Student: A tryptophan lies among the many arginines of this site on phosphoglycerate mutase from Desulfovibrio vulgaris. The target sequence is: MGVPTFETTDTPEKNASCAVILLRHAATTGGEGRAIGRTPLPLSPEGLRQAAALCKVMRQCRPAALYASPASRARDTLGPLLDECTVHLIDDMDEIDMGQWDGRTFDSIRQREPEQYNRRGRDMAHFRIPGGETFADVQRRVMTAVRHMAQGPRPAVCITHAGCLRVVACTLTRTPLEDLMSFRFSHLHGLAMTGPSSALHLEKADVTLEDLPSLL

The starting design, a 65-residue minibinder, is: MTVAERAEKIRQYIQILKDLKGDPDVDDNDLQEILWKMEGVVDRLGEVPVPADLFNELASLLASF

Backbone model:
Amino acid sequence: MGVPTFETTDTPEKNASCAVILLRHAATTGGEGRAIGRTPLPLSPEGLRQAAALCKVMRQCRPAALYASPASRARDTLGPLLDECTVHLIDDMDEIDMGQWDGRTFDSIRQREPEQYNRRGRDMAHFRIPGGETFADVQRRVMTAVRHMAQGPRPAVCITHAGCLRVVACTLTRTPLEDLMSFRFSHLHGLAMTGPSSALHLEKADVTLEDLPSLL
Amino acid sequence: MTVAERAEKIRQYIQILKDLKGDPDVDDNDLQEILWKMEGVVDRLGEVPVPADLFNELASLLASF
């Protein structure tokens, strides 16, 4: 039902085209063993190589629209594309807000707040991180953002986070949110979806950089 | 498998996952989130037995590594 808002002529909407591709940001360093939501992390040497590979692909086959989480690691994944393309930053595509736990080691959280640590483990979907979000909160804001991107020019690419990819995967496969860890995404892997913005469905469950030329 | 046997297996799974820390082939985010889930389940073992379907889910998550 969604029609792209940026059509320049009376041309019919493309029916078989990919609508939105989400990709996890490139590899980072400094977050090992830590709860990372909003804490900035630089790309690792491998992450820089991954960003360069993405940039090469994107120069050859451009999406109709390019989006990113506001996180520095997502923006850094785009590298020089930030200056070469119009990139729309979308707050709702940021990682889960880890609140008071952000940047702390998992061991410290477990040792100092064992009851709350364990409660989260038992209810990943609905436990509210102190001062932060639930994954249910993330699912709502991310799906709103995804539908918005699907209403714009297609195909769209968005650089985002593992948590965002997981909650989208749950939605598109009708998987209970509590089971979100059954979906895993390597850096620069992701998923693609198509269909009307009100009824998006999964097109490809594990998108890689090699897949992008055929999807764009 | 008895309730006690499932509980002991989950403790073993937690130790296996802890031994994977630092492995460059293991995504740290995946490892830590699955550990978080298993540790939460173990904390409840004295209150609520682990149902067989939850146990099977946890075993499948471990096997994916």
């Amino acid at each position: 039902m969604g029609v792209p808002t940026f059509e320049t002529t009376d041309t019919p909407e493309k029916n078989a085209s990919c609508a939105v591709i989400l990709l996890r940001h490139a590899a980072t360093t400094g977050g090992e063993g830590r709860a990372i939501g909003r804490t900035p992390l630089p790309l690792s040497p491998e992450g820089l190589r991954q960003a360069a590979a993405l940039c090469k692909v994107m120069r050859q086959c451009r999406p109709a629209a390019l989006y990113a989480s506001p996180a520095s690691r997502a923006r850094d994944t785009l590298g020089p594309l930030l200056d070469e393309c119009t990139v729309h930053l979308i707050d709702d595509m940021d990682e889960i807000d880890m609140g008071q736990w952000d940047g702390r080691t998992f061991d410290s959280i477990r040792q100092r707040e064992p009851e709350q640590y364990n409660r989260r483990g038992r209810d990943m979907a609905h436990f509210r991180i102190p001062g932060g979000e639930t994954f249910a909160d993330v699912q709502r804001r991310v799906m709103t953002a995804v539908r918005h991107m699907a209403q714009g020019p297609r195909p769209a690419v968005c650089i985002t986070h593992a948590g965002c990819l997981r909650v989208v995967a749950c939605t598109l496969t009708r998987t209970p949110l509590e089971d979100l860890m059954s979906f895993r995404f390597s850096h620069l892997h992701g998923l693609a979806m198509t269909g009307p913005s009100s009824a998006l469905h999964l097109e490809k469950a594990d998108v890689t950089l090699e897949d992008l030329p055929s999807l764009l | 498998m008895t309730v006690a046997e499932r509980a002991e297996k989950i403790r073993q799974y937690i130790q296996i996952l802890k031994d994977l820390k630092g492995d460059p082939d293991v995504d740290d985010n995946d490892l830590q989130e699955i550990l978080w889930k298993m540790e939460g389940v173990v904390d409840r073992l004295g209150e609520v037995p682990v149902p067989a379907d939850l146990f099977n889910e946890l075993a499948s998550l471990l096997a994916s590594f």

How do the two meet?

Tutor: Every structure and outcome here is computed, with no binding measurement behind it. That tryptophan, target W101, forms a patch with M98, F106, Y117 and R120, and W36 on the binder's second helix rests against it. Around this contact, acidic binder side chains pair with target arginines. The starting design is our incumbent, the best so far, and each mutant is built on the incumbent and compared with it.

Student: What is your best estimate of whether M38Y strengthens, weakens or preserves binding?

Tutor: It weakens it, by this estimate. Neither methionine nor tyrosine at this second-helix position keeps a steady hold on the target. Elsewhere, binder N29 trades its hydrogen bond to target R166 for bonds to the target backbone at G31, G33 and R34, while binder D28 and D30 each lose a contact. Nothing at the substituted position explains the decline.

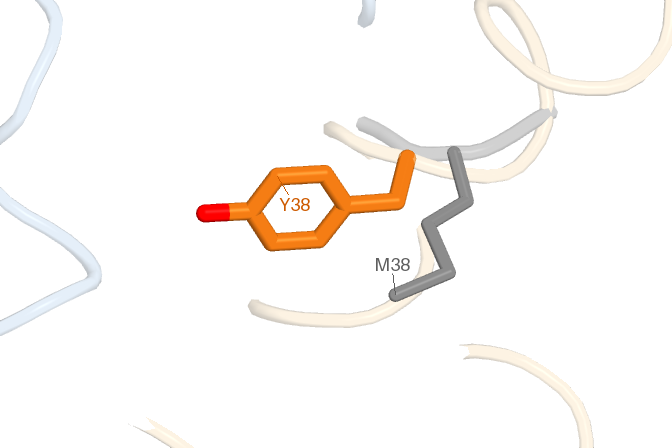
M38Y is shown with the old side chain gray and the new one orange; target residues, blue in close-ups, are too distant to appear here. Here and below, any dashes link polar atoms that lie close in one sampled model; the description keeps to bonds found in a majority of the models.

Student: How does binding shift, if at all, with D27N, D30E and R44M?

Tutor: It shifts sharply downward in the prediction, and the binder has no reliable placement. In the incumbent, loop residue D27 forms a salt bridge with target R24, and second-helix D30 forms one with target R166. Neutralising one acid and lengthening the other may outweigh any relief from removing binder R44's positive charge beside target R122.

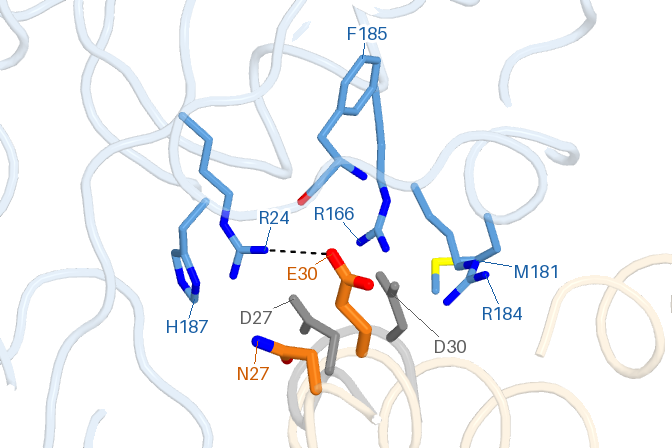
D27N and D30E are shown with target R24, R166, R184 and H187.

Student: How do E33I, E39D and E57N alter the way the binder recognises the target?

Tutor: Predicted recognition worsens greatly, leaving the pose uncertain. Isoleucine cannot keep binder E33's salt bridge to target R120, and a shorter acid at 39 may fall short of target R110 and Y117. E57N removes a third-helix charge near target D179, but any benefit is hidden in the combination.

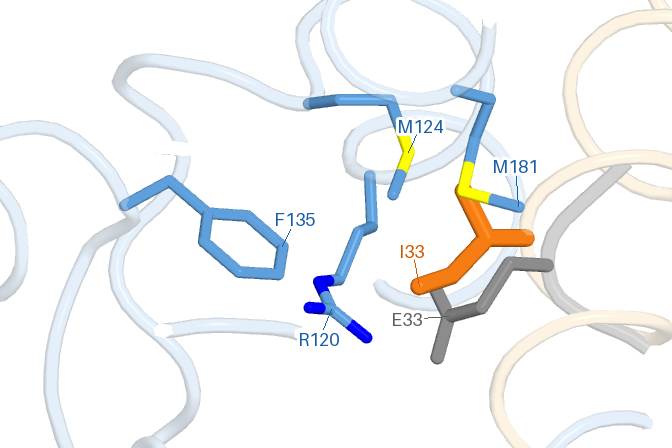
E33I is shown with target R120, M124, F135 and M181.

Student: Is Q32E with E33D harmful or helpful to the complex?

Tutor: Very harmful, as modelled, with no dependable arrangement of the two chains. Binder Q32 normally lies against target F106, where a charge may be unwelcome. Aspartate keeps the charge of binder E33 but is one carbon shorter, so reach toward target R120 could matter too.

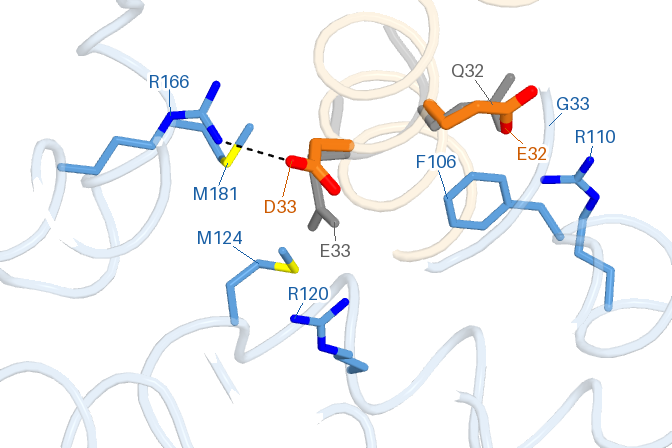
Q32E and E33D are shown with target F106, R110, R120 and M124.

Student: Would you expect G40N to strengthen, weaken or preserve binding?

Tutor: I expect it to weaken binding greatly. G40, on the binder's second helix, just grazes target N118, G121 and R122, and with asparagine the binder cannot be placed with confidence. Glycine has only a hydrogen for a side chain, so the helix probably passes too close here to fit more.

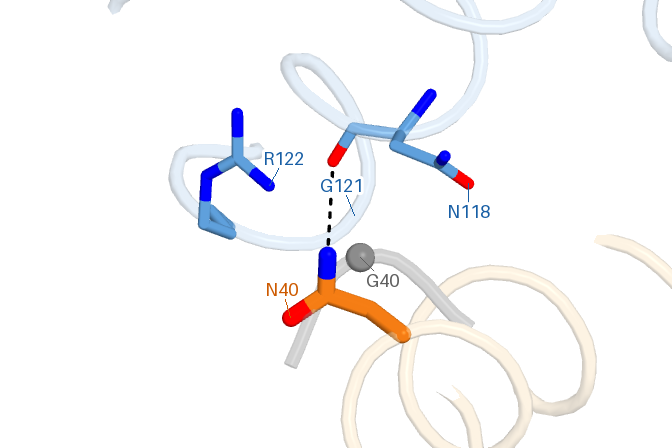
G40N is shown with target N118, G121 and R122.

Student: Which way does binding move with K21H and D30E?

Tutor: Far downward, by the prediction, and no clear pose emerges. K21 on the binder's first helix only brushes target D107, whereas D30 pairs with target R166 and leans on R184. That makes the longer acid the likelier culprit, though the two substitutions are not separated.

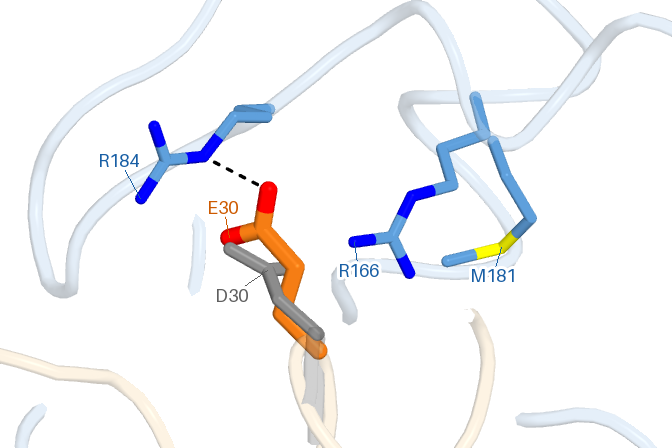
D30E is shown with target R166, M181 and R184.

Student: What do D30E, E33W and R44Y do to recognition?

Tutor: It becomes much worse in the model, which finds no convincing fit. Tryptophan could in principle suit target M124 and M181, beside binder E33, but it adds bulk and gives up the charge that pairs with target R120. With binder D30 and R44 also changed, the blame cannot be divided.

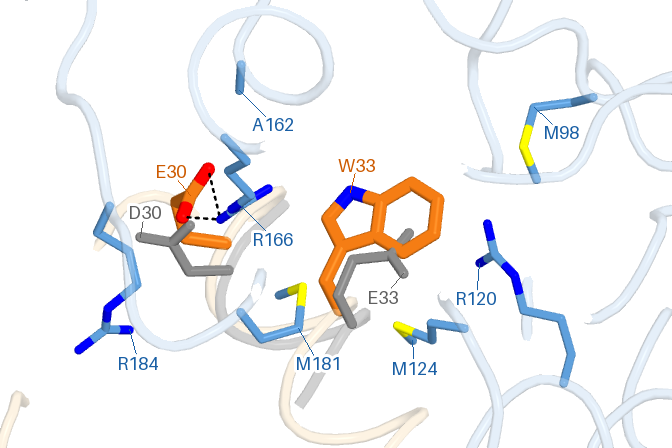
D30E and E33W are shown with target R120, M124, R166 and M181.

Student: Do D27N, K37H and L61I harm or help the complex?

Tutor: They are predicted to harm it. Binder H37, on the second helix, hydrogen-bonds to the backbone of target G121 and lies against M124 and M181, where lysine made only glancing contacts. Third-helix I61 settles against target M181 and S182. However, binder N27 loses the salt bridge to target R24, binder D30 switches from target R166 to R24, and binder N29 also leaves R166. Those losses may outweigh the added packing.

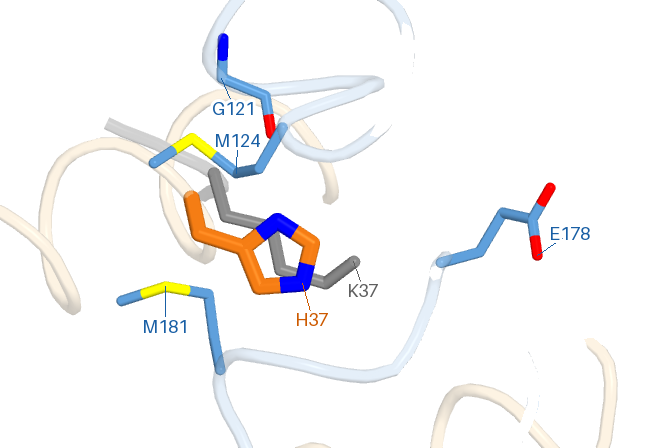
K37H is shown with target G121, M124, E178 and M181.

Student: Does G40Y strengthen, weaken or preserve binding, by your estimate?

Tutor: It weakens it severely, by this estimate, and the placement becomes unreliable. An aromatic ring fares as poorly as asparagine opposite target N118, G121 and R122, which supports a shortage of space.

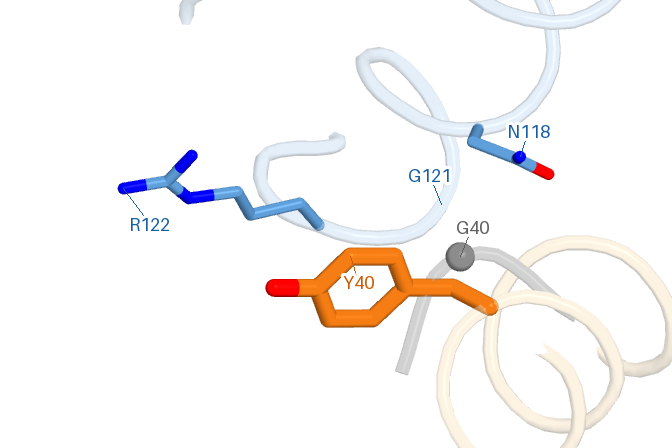
G40Y is shown with target N118, G121 and R122.

Student: Can you tell me how binding shifts with D30G, I34Y and G40L?

Tutor: Computed binding drops steeply, with no trustworthy pose to inspect. Glycine removes the acid facing target R166 and tends to loosen helices, while tyrosine enlarges a side chain already touching target M181. Leucine at 40 might be enough to cause the drop, judging from the other substitutions there.

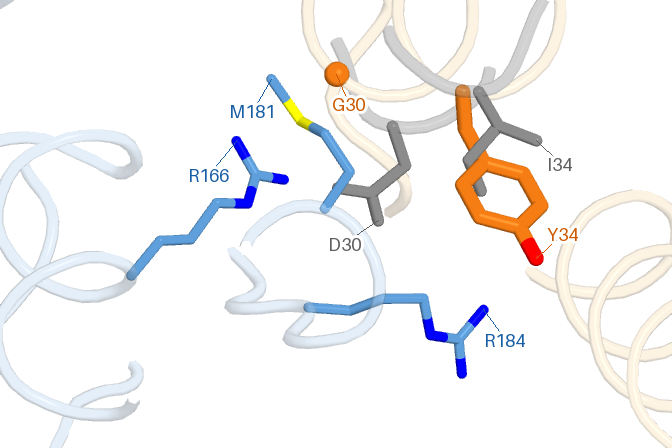
D30G and I34Y are shown with target R166, M181 and R184.

Student: How does recognition respond to K37T with E57D?

Tutor: It is predicted to worsen greatly, and the binder's position is unresolved. Binder K37 only skims target G121 and E178, and position 57, near target D179, stays negative. The contacts do not explain so large a loss. Both new residues favor helices less than the old ones, which might contribute.

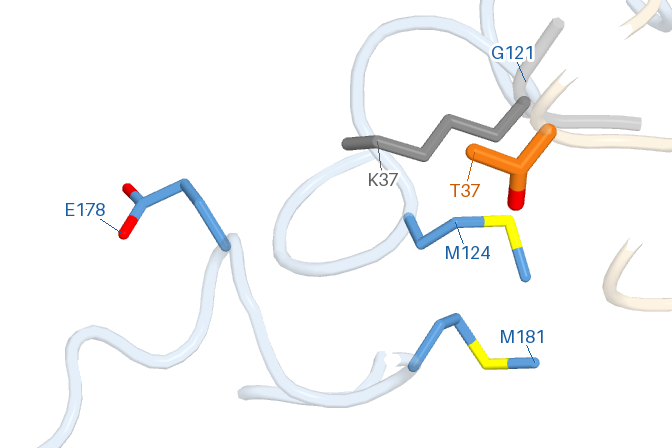
K37T is shown with target G121, M124, E178 and M181.

Student: Is the mutant with Q32F, L61D and S64N harmful or helpful?

Tutor: Harmful, in the prediction. Binder F32 keeps the contact with target F106 and adds A35. On the third helix, though, N64 loses serine's hydrogen bond to target R184, and D61 puts a charge near hydrophobic target M181. Binder I34 also loses M181, and binder N29 loses target R166. The extra aromatic contact apparently does not compensate.

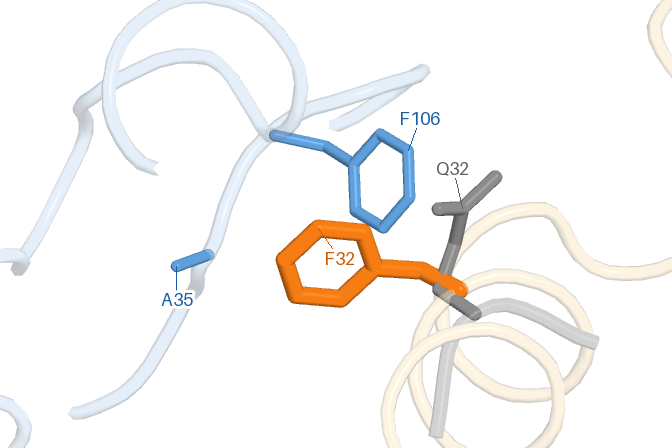
Q32F is shown with target A35 and F106.

Student: What is your estimate for D30L, E33Q and W36S: stronger, weaker or preserved binding?

Tutor: Much weaker, by this estimate, with no credible docking. Neither leucine nor glutamine can form the salt bridges to target R166 and R120. Serine also cannot cover the broad patch under binder W36. Charge pairing and packing go together here, so their separate worth is unknown.

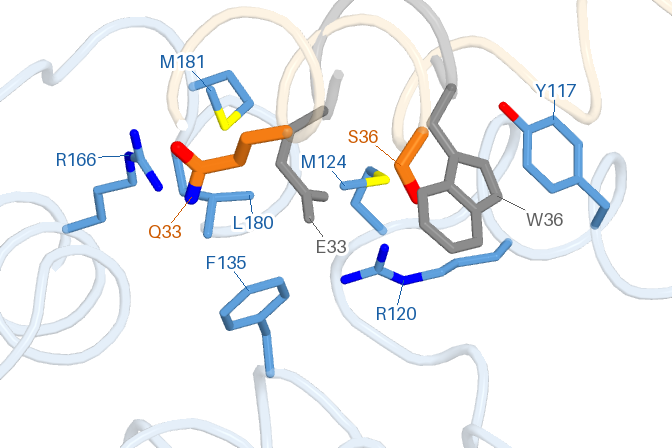
W36S and E33Q, laid onto the earlier design's pose, are shown with target Y117, R120, M124 and M181.

Student: How does binding shift, if at all, with K37H and M38Y?

Tutor: It shifts upward in the prediction, and this mutant replaces the starting design as incumbent. Binder H37 again bonds to the backbone of target G121 and meets M124 and M181. Binder Y38 now reaches M181 too, and I34 gains target R184, although N29 loses target R166. Methionine often packs well against aromatic rings. Since M38Y alone is unfavorable, its value seems to depend on its neighbor at 37. Unlike the earlier histidine mutant, this one also keeps the original salt bridges of binder D27 and D30.

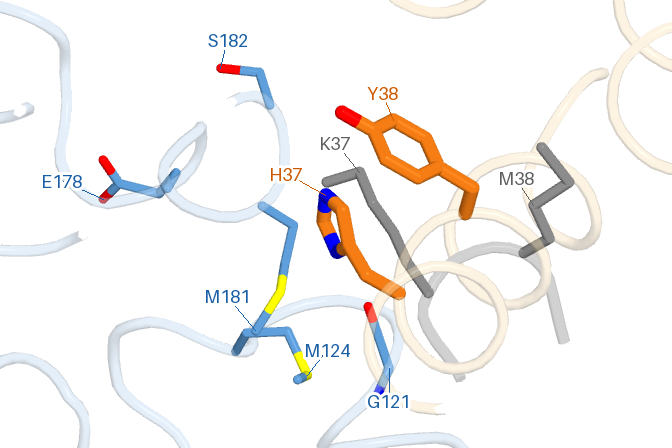
K37H and M38Y are shown with target G121, M124, M181 and S182.

Student: How do R44Q, S64V and F65Y alter recognition?

Tutor: Modelled recognition worsens greatly, so the incumbent stays. Binder Q44 still touches target R122 without the like charge. But V64 replaces serine's hydrogen bonding to target R184 with simple packing, terminal Y65 hardly reaches that arginine, and binder Y38 loses target M181. A looser grip by the binder's tail is a plausible cause, though not an isolated one.

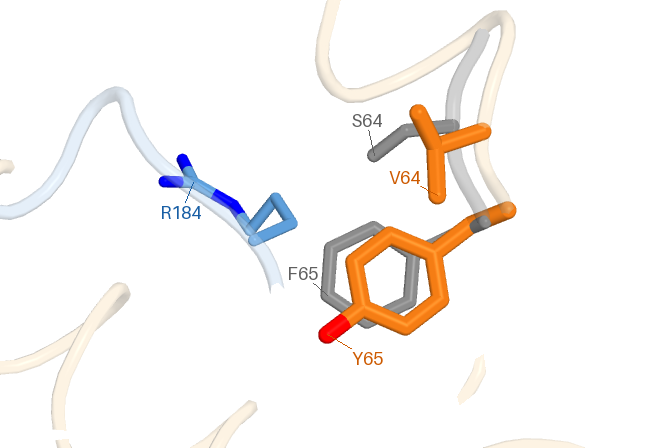
S64V and F65Y are shown with target R184.

Student: Are A7G, R11K and N29S harmful or helpful to the complex?

Tutor: Helpful, as computed, and all three pass into the new incumbent. Positions 7 and 11 on the first helix have no lasting target contact before or after. Binder S29 keeps the backbone hydrogen bond to target R34 but drops the one to G31. Binder D27, E33 and W36 gain contacts with target H187, F106 and G121 respectively, while some others go, including binder H37's hydrogen bond. This suggests a small reseating, which no single substitution can claim.

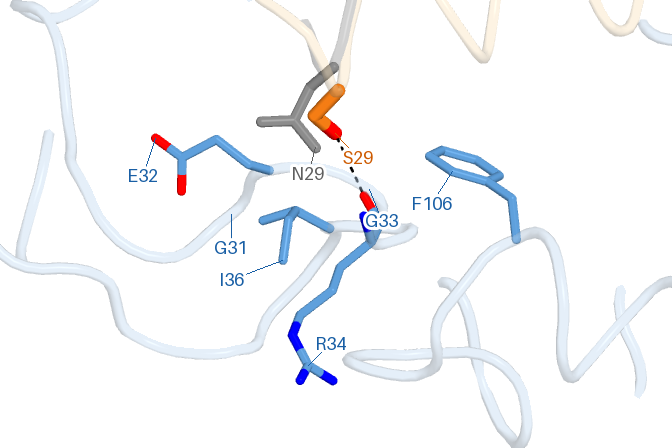
N29S is shown with target G31, E32, G33 and R34.

Student: Would H37G strengthen, weaken or preserve binding?

Tutor: It strengthens it greatly, by this estimate, and the mutant becomes the incumbent. Glycine gives up histidine's packing on target M124 and M181 and scarcely touches the target. Yet the binder's first helix now engages: K9 forms a salt bridge with target D179, Y13 hydrogen-bonds to the same residue, and I16 rests on target S182. A few contacts fade, including binder E57's with S182. Removing the side chain probably lets the helices settle differently, so histidine can improve on lysine beside binder Y38 and still obstruct a better fit.

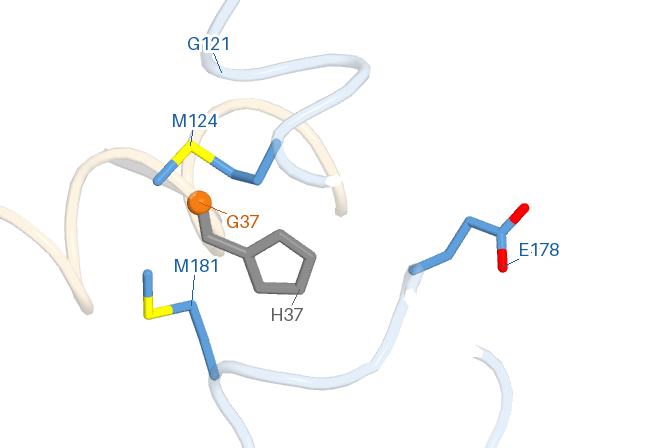
H37G is shown with target G121, M124, E178 and M181.

Student: Which design comes out best overall?

Tutor: This one, which differs from the start by A7G, R11K, N29S, K37G and M38Y. It is predicted to be far better than the starting design, with a confidently modelled interface. Its sequence is: MTVAERGEKIKQYIQILKDLKGDPDVDDSDLQEILWGYEGVVDRLGEVPVPADLFNELASLLASF

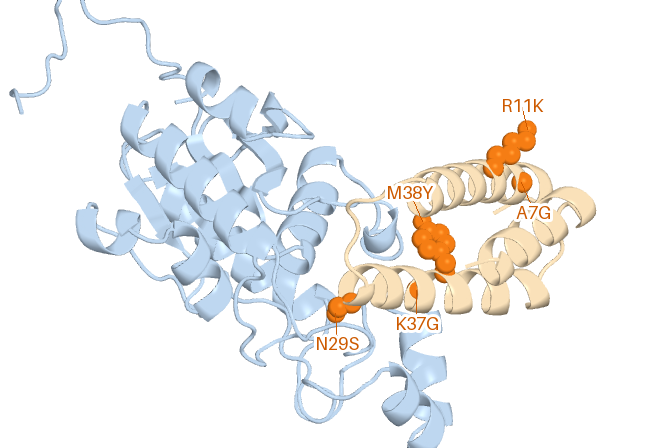
The whole final complex is shown with the target pale blue, the binder pale orange and the side chains that differ from the start as orange spheres.

Student: So what does this target want from a binder?

Tutor: The predictions favor acids facing its arginines. Binder D27, D30 and E33 pair with target R24, R166 and R120, binder D23 with target R184, and binder D43 and E47 with target R122. Amid those charges they favor aromatic packing, with binder W36 against target W101, F106, Y117 and R120, and binder Y38 against target M181, provided position 37 suits it. Small polar residues, binder D28 and S29, bond to the backbone of the target's loop at G33 and R34.

They also favor leaving room. Glycine does best of the residues tried at binder 37 and 40, and with both in place, first-helix K9, Y13 and I16 reach target D179 and S182. The clearest thing to avoid is a larger side chain at 40. Mutants that neutralise or resize the acids at binder 27, 30 and 33, or replace S64, also fare worse, though always alongside other substitutions, so those warnings are less certain.